# Tuning a minibinder against a response regulator receiver protein

The starting design is a 94-residue helical minibinder that lays its third and fourth helices against a response regulator receiver protein from Sandaracinus amylolyticus. All structures and binding outcomes here come from a predictive model, not from measurements.

Target sequence: MAVSRPVELEDLPAWRAHVLVATADAAERASIADALRKDGHLVSVVEDGVELLEHLDGADPTSRAQLVLADVELDGFTGLEVLGMTDGTPGRPPIVLLSSRVDLPMRGAARQFGAAALVPKPFDIDELRLLVGSMLRPHYRSPACAA

Starting binder: DEITEELVKLLKAYVKDGMSDDDLEKFVDRLSEIIREALEREKIPDEFRPFYFRVMFYKVFRKIRRSLKEEGVDEDDIRSLFRKFIRALARRRQ

The two are predicted to dock like this:
Amino acid sequence: MAVSRPVELEDLPAWRAHVLVATADAAERASIADALRKDGHLVSVVEDGVELLEHLDGADPTSRAQLVLADVELDGFTGLEVLGMTDGTPGRPPIVLLSSRVDLPMRGAARQFGAAALVPKPFDIDELRLLVGSMLRPHYRSPACAA
Amino acid sequence: DEITEELVKLLKAYVKDGMSDDDLEKFVDRLSEIIREALEREKIPDEFRPFYFRVMFYKVFRKIRRSLKEEGVDEDDIRSLFRKFIRALARRRQ
């Protein structure tokens, strides 16, 4: 009998990643985290730019996230500031910026400091899930697990 | 580099003697002055000065941290110290 129950952790692709979600809005943070956890990712959450920066710079490499989703509009440091601050740091994970502002200066700065993507708010949660998955496959692909 | 060496010496002294909150503020004020002066020599649009101030400040932190590690300062002390400075920087715009 084929599997007929809702998607469970064991039903997800062999690749999983540690994703960090940095947003100030608790409801948005929970919505993103829930969706990514259902996709099988390990999700850490932070609420402001200070915590985000501390994660990216202070961390043991084994506990550092492999992908970051950061709202630009964070308290302390903006997501853009954290992107600029961490530019050039060895092992920096891809950083996706979530922003209500996507004008030319914002796009220019995101490109200058190597954002993996700039996602306008409001966004479709399913599209965000797909973007996350597409960014993580190369990092988790194991020869033993390749299908 | 000469500025980085001066700041490394100051910070090593603070770590060795136990850094008070006043010492932290003095160091952050000193570094802020240096960064502000460097930004005045660059043609930075006013609307982007807070962004570049914080980026430059943090990049100087990275250089200082690397120098402290090379000089054998305990990594836990370095990590604790830099958390304090990150929080102090978050309270400053320039």

On binder helix 3, F51 rests against target L80, E81 and F113, while Y58 lies across target L53, D57 and M85. From helix 4, I86, L89 and A90 gather around target F77. Binder R54, K59, R65 and R87 form salt bridges with target E81, D87, D57 and E54, respectively.

Each round mutates the parent sequence, meaning the best design so far, and is compared with it.

## Round 1: F to M at position 48, R to K at position 62

Binder F48 grazes target P105, and R62 hydrogen-bonds to target T89 and the D87 backbone. With these mutations, predicted binding is improved, and both are kept.

M48 settles against target P105, while K62 bonds to target T89 and the M85 backbone. Flexible methionine may fit this edge better, though either mutation could be responsible.

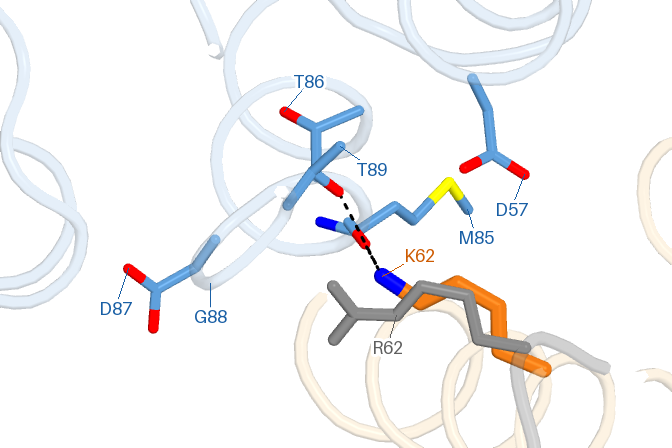
R to K at position 62 near target M85, D87 and T89, with the old side chain gray, the new one orange and target residues blue. The close-ups each come from a single predicted structure, whose polar contacts are dashed; the discussion ignores those that don't recur across predictions.

## Round 2: I to A at position 86, L to F at position 89

Binder I86 and L89 both lean on target F77. The variant is predicted to bind far more weakly and is dropped.

A86 hardly reaches the target ring, although F89 still meets it. Extra bulk at 89 apparently cannot replace the hydrophobic packing lost at 86.

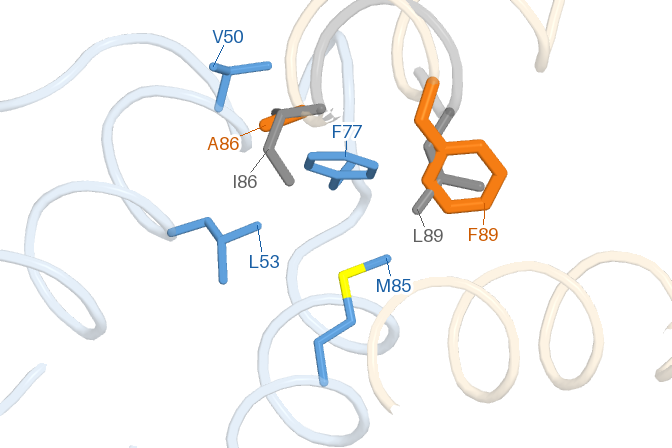
I to A at position 86 and L to F at position 89, beside target L53 and F77.

## Round 3: K to F at position 62, I to V at position 86, L to K at position 89

Binder K62 bonds to target M85 and T89, while I86 and L89 cover target F77. The calculation strongly disfavors this set, so the parent sequence stands.

V86 and K89 lose steady contact. F62 moves onto target L53, D57 and T86, and binder Y58 gives up the first two. Both the disengaged helix 4 residues and the displaced tyrosine probably cost something.

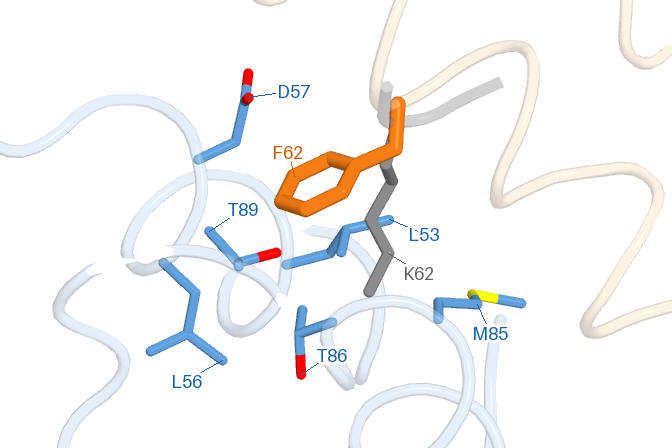
K to F at position 62 near target L53, D57 and T86, with the old binder overlaid on the new pose.

## Round 4: L to I at position 24, K to R at position 62, F to S at position 82

Binder L24 and F82 make no lasting target contact, and K62 bonds to target T89 and the M85 backbone. This combination is predicted to bind better and becomes the parent sequence.

Arginine, with more hydrogen-bond donors, keeps both bonds and adds the target D87 backbone. I24 and S82 stay off the interface but might adjust the binder's own packing, so the credit cannot be assigned.

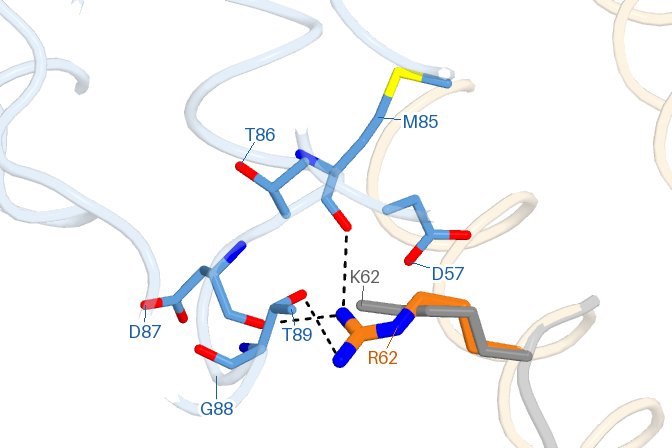
K to R at position 62 beside target M85, D87 and T89.

## Round 5: R to H at position 65, R to D at position 93

Binder R65 pairs with target D57, while R93 has no steady partner. Predicted binding is reduced, and neither mutation is kept.

Neither new residue holds the target, and binder R62 loses its bond to target D87. Short, mostly neutral histidine is probably a poor substitute in the salt bridge, and D93 adds negative charge against an acidic target surface.

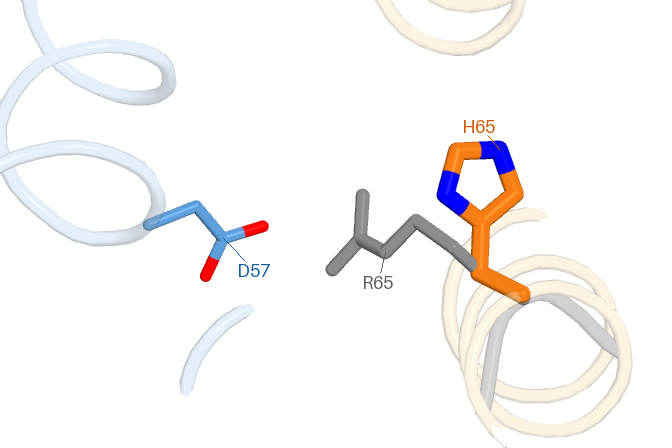
R to H at position 65, with target D57.

## Round 6: F to R at position 51, R to K at position 54, Y to I at position 58

Binder F51 contacts target L80, E81, A109 and F113. R54 engages target G76, F77 and E81, and Y58 spans target L53, D57 and M85. By the model, the variant is far less likely to bind, and it is discarded.

No reliable bound arrangement emerges, so new contacts cannot be read. Changing three central residues together plausibly removes too much of the interface.

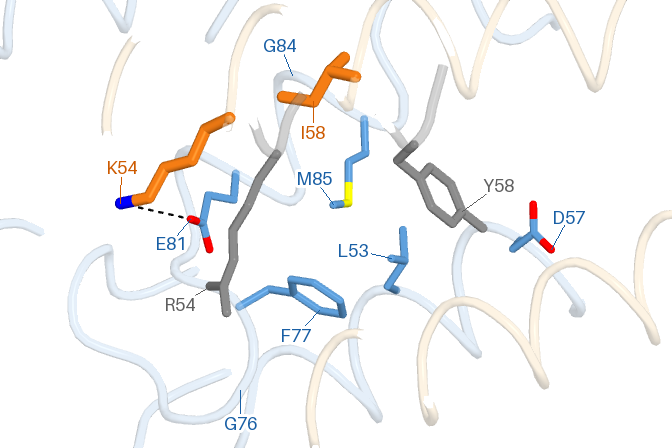
Y to I at position 58 and R to K at position 54, with target D57, F77 and E81.

## Round 7: F to N at position 51, Y to F at position 52, A to S at position 90

Binder F51 and Y52 share target F113, Y52 also hydrogen-bonds to target Q112, and A90 touches target F77. Predicted binding is sharply reduced, so the parent sequence stays.

F52 loses the hydrogen bond, but it and S90 still sit against the target. N51 only brushes target L80 and E81, making the missing phenyl ring the likeliest cause.

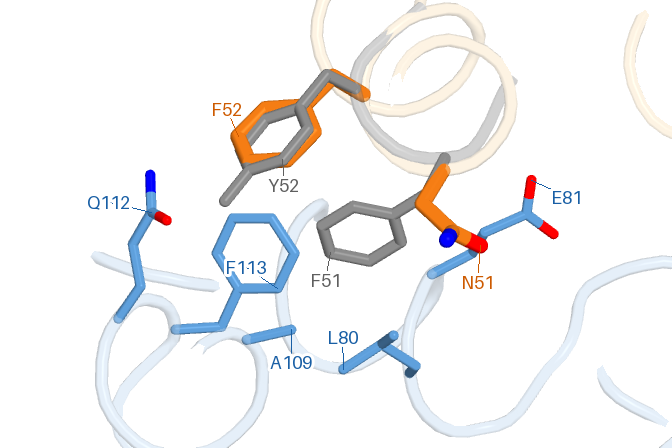
F to N at position 51 and Y to F at position 52, near target L80, Q112 and F113.

## Round 8: R to Y at position 62, I to M at position 86

Binder R62 bonds to target M85, D87 and T89, and I86 touches target L53, E54 and F77. Predicted binding is essentially unchanged, and the pair is not adopted.

M86 still covers target L53 and F77, while Y62 makes only glancing contacts. The arginine's bonds seem dispensable, and methionine appears large enough to stand in for isoleucine.

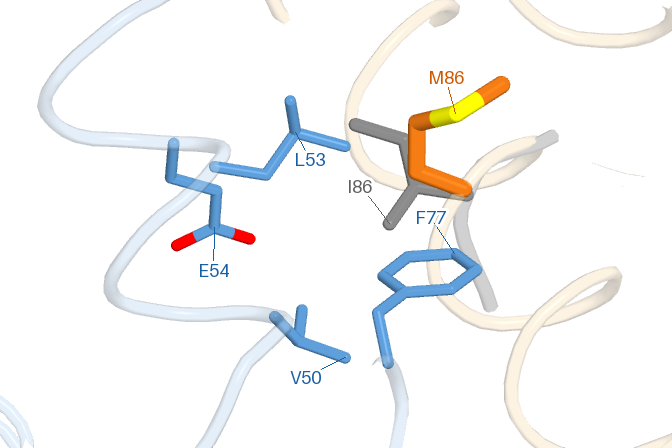
I to M at position 86 among target L53, E54 and F77.

## Round 9: Y to L at position 52, V to I at position 55

Binder Y52 meets target Q112 and F113, and V55 lies over target G84 and F113. The calculation has no clear preference, so the parent sequence remains.

L52 loses contact, while I55 adds target M85. Either the tyrosine contributes little or the extra packing offsets its loss.

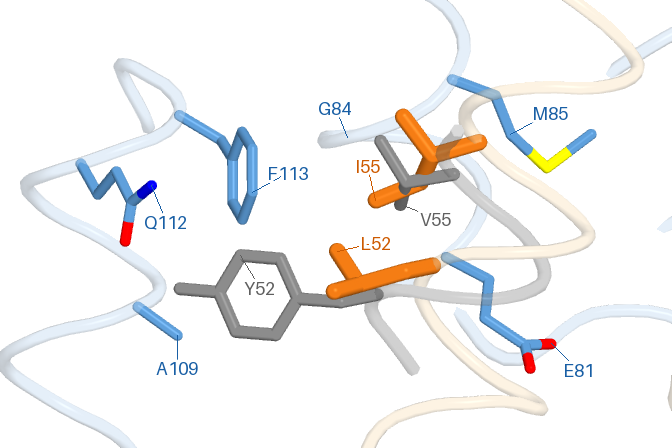
V to I at position 55 and Y to L at position 52, near target G84, M85 and F113.

## Round 10: R to Q at position 83, A to K at position 90

In the parent sequence, R83 forms a salt bridge with target E54, and A90 touches target F77. The variant is predicted to bind about as well and is not kept.

Q83 loses the bridge, while K90 stretches across target V50, G76 and F77. Position 90 seems to have spare room, and the bridge may be minor or compensated.

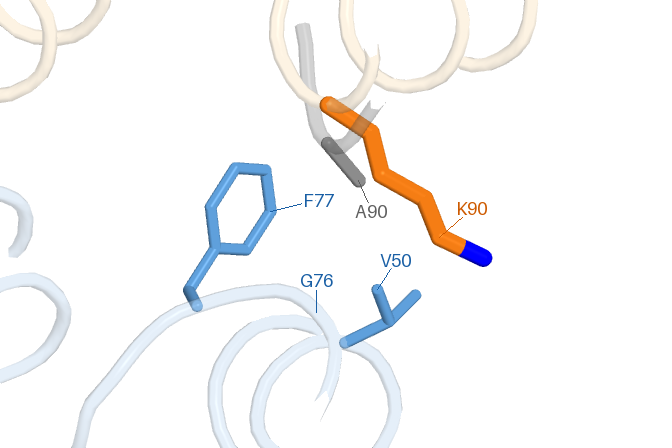
A to K at position 90 beside target V50, G76 and F77.

## Round 11: K to E at position 59, A to Y at position 90

Binder K59 pairs with target D87, and A90 rests on target F77. This pair is predicted to bind much worse and is dropped.

E59 has no steady partner, and Y90 trades target F77 for V50 and G76. Reversing the charge near an aspartate is a likely cause, though the tyrosine may contribute.

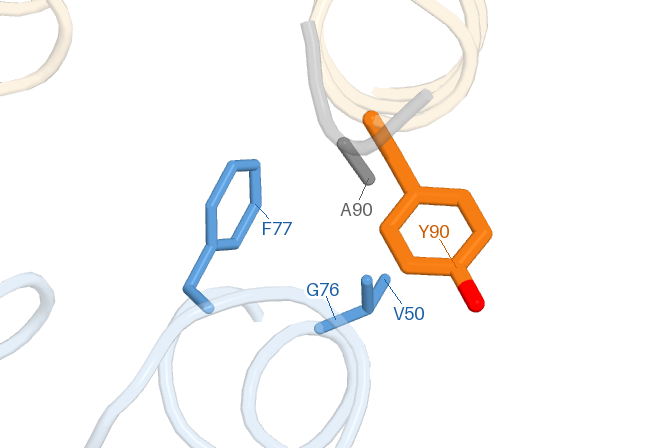
A to Y at position 90, with target V50, G76 and F77.

## Round 12: Y to W at position 58, R to S at position 62, A to L at position 90

Binder Y58 covers target L53 and M85 and hydrogen-bonds to target D57. R62 bonds to target M85, D87 and T89, and A90 meets target F77. Predicted binding holds roughly level, leaving the parent sequence in place.

W58 reproduces the tyrosine's contacts, probably because it too is an aromatic hydrogen-bond donor. L90 fits against target G76 and F77. S62 merely skims target D57, again suggesting that this arginine is optional.

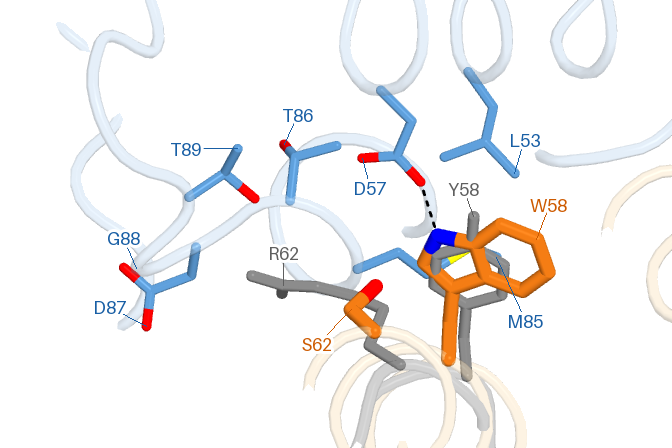
Y to W at position 58 and R to S at position 62, near target L53, D57, M85 and T89.

## Round 13: V to E at position 55, R to E at position 65, R to K at position 83

Binder V55 sits on target G84 and F113, while R65 and R83 pair with target D57 and E54. The set is heavily disfavored by the calculation and discarded.

Both salt bridges vanish, and E55 places a carboxylate against the valine's nonpolar partners. Burying that charge and adding two acids to face an acidic surface are both plausible penalties.

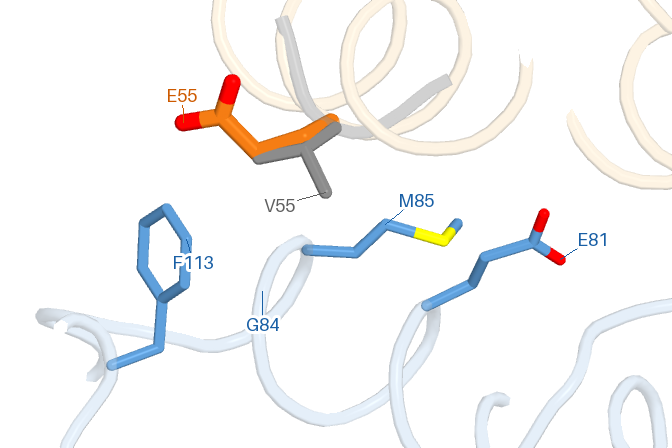
V to E at position 55 near target E81, G84 and F113.

## Round 14: R to M at position 54, V to F at position 55, R to Y at position 83

Binder R54 bonds to the target G76 backbone, lies on F77 and pairs with E81. V55 covers target G84 and F113, and R83 pairs with target E54. Much weaker binding is predicted, so nothing carries forward.

All three replacements touch the target, but the arginines' polar links are gone, as is the bridge from binder K59 to target D87. Packing alone apparently cannot replace them, and F55 may be too bulky.

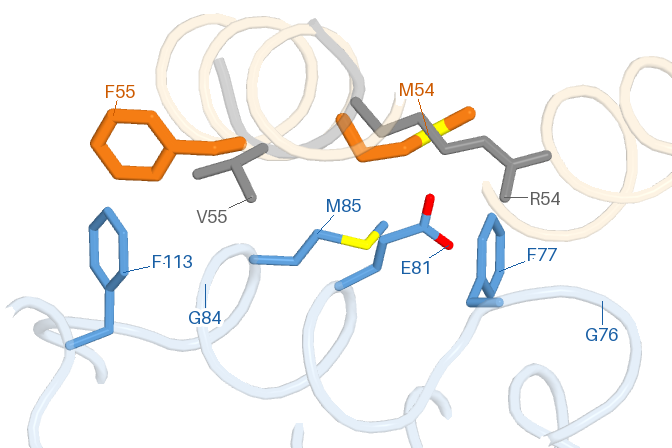
R to M at position 54 and V to F at position 55, with target F77, E81 and G84.

## Round 15: Y to L at position 52, V to Y at position 55, R to Y at position 65

Binder Y52 contacts target Q112 and F113, V55 covers target G84 and F113, and R65 pairs with target D57. The variant is predicted to bind worse and is set aside.

L52 and Y65 lose contact, Y55 keeps only target G84, and binder K59 swaps its salt bridge for backbone bonds. Since L52 is tolerated in round 9, the lost bridges and the bulk at 55 are likelier causes.

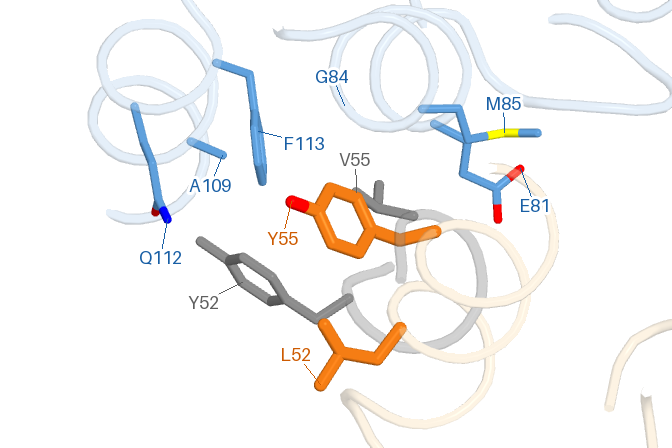
V to Y at position 55 and Y to L at position 52, near target G84, Q112 and F113.

## Round 16: Y to P at position 58, L to P at position 89, A to H at position 90

Binder Y58 spans target L53, D57 and M85, while L89 and A90 flank target F77. Binding becomes far less likely, by the model, and the parent sequence is retained.

The binder cannot be placed with confidence. Proline lacks the backbone NH that a helix uses for hydrogen bonding, so both interface helices may be distorted.

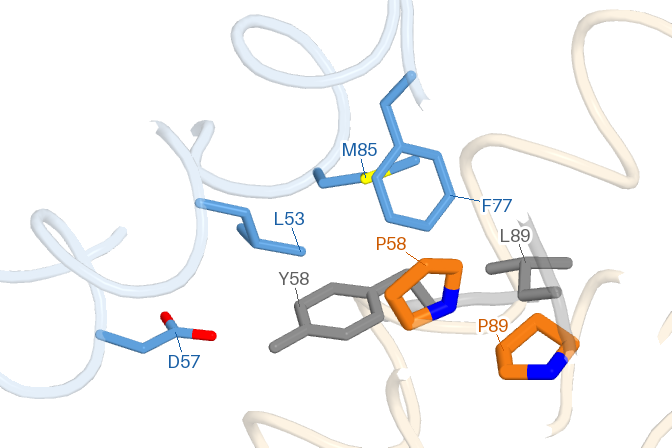
Y to P at position 58 and L to P at position 89, with target L53, D57, F77 and M85.

## Round 17: R to Y at position 54, Y to E at position 58

Binder R54 engages target G76, F77 and E81, and Y58 engages target L53, D57 and M85. Predicted binding is greatly reduced, and both mutations are dropped.

Y54 lies against the target without the salt bridge or backbone bond. E58 loses target L53 and sits close to target D57, probably turning a hydrogen bond into repulsion.

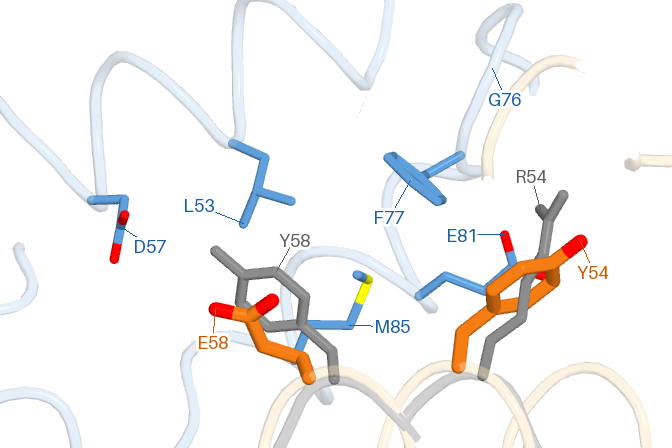
R to Y at position 54 and Y to E at position 58, near target D57, F77 and E81.

## Round 18: F to S at position 57, D to A at position 76

Neither binder F57 nor binder D76 touches the target steadily. The variant is predicted to bind more tightly, and both mutations are kept.

The new residues also stay off the target, so contacts do not explain the gain. Altered helix packing or one fewer negative charge might contribute.

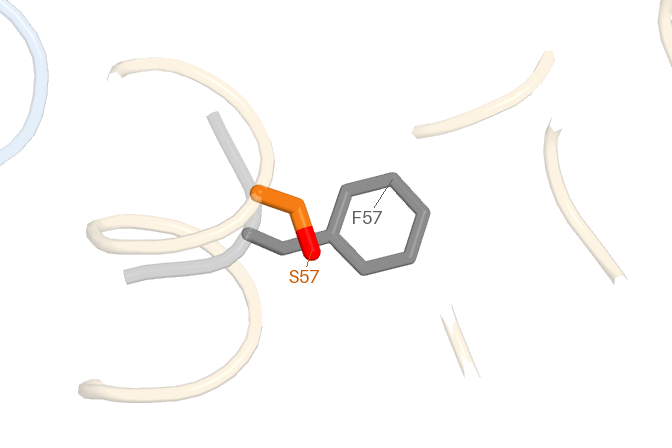
F to S at binder position 57, with no target residue near enough to draw.

## The final design

The best design is the one from round 18: DEITEELVKLLKAYVKDGMSDDDIEKFVDRLSEIIREALEREKIPDEMRPFYFRVMSYKVFRKIRRSLKEEGVDEADIRSLSRKFIRALARRRQ

It differs from the start by L to I at position 24, F to M at position 48, F to S at positions 57 and 82, and D to A at position 76. It is predicted to bind far better than the start, with a confidently modelled interface. None of the five new residues makes steady target contact there, so their effect may be indirect.

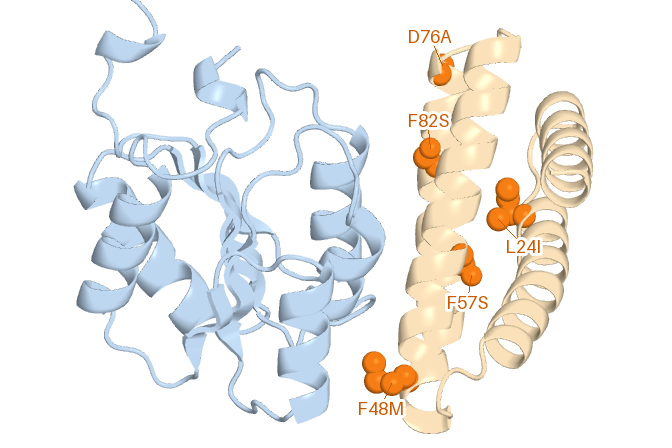
The final complex, with the target pale blue, the binder pale orange and side chains that differ from the start as orange spheres.

## What this target wants

The predictions favor a hydrophobic center bordered by positive charges, although every round changes several residues and individual roles remain inferences. On binder helix 3, they favor phenylalanine at 51 against target L80 and F113, and arginine at 54 for target G76, F77 and E81. Valine or isoleucine suits 55, over target G84, and tyrosine or tryptophan suits 58, bonding to target D57. Binder K59, R65 and R87 match target D87, D57 and E54, though R87 is never varied.

On helix 4, the favored cover for target F77 is isoleucine or methionine at 86 with leucine at 89. Binder positions 52, 62, 83 and 90 accept some variation, and positions off the interface are worth exploring.

The calculation disfavors variants that put acids at 55, 58, 59 or 65, large rings at 55, smaller residues at 86 or prolines in the interface helices, along with those that give up binder F51 or R54.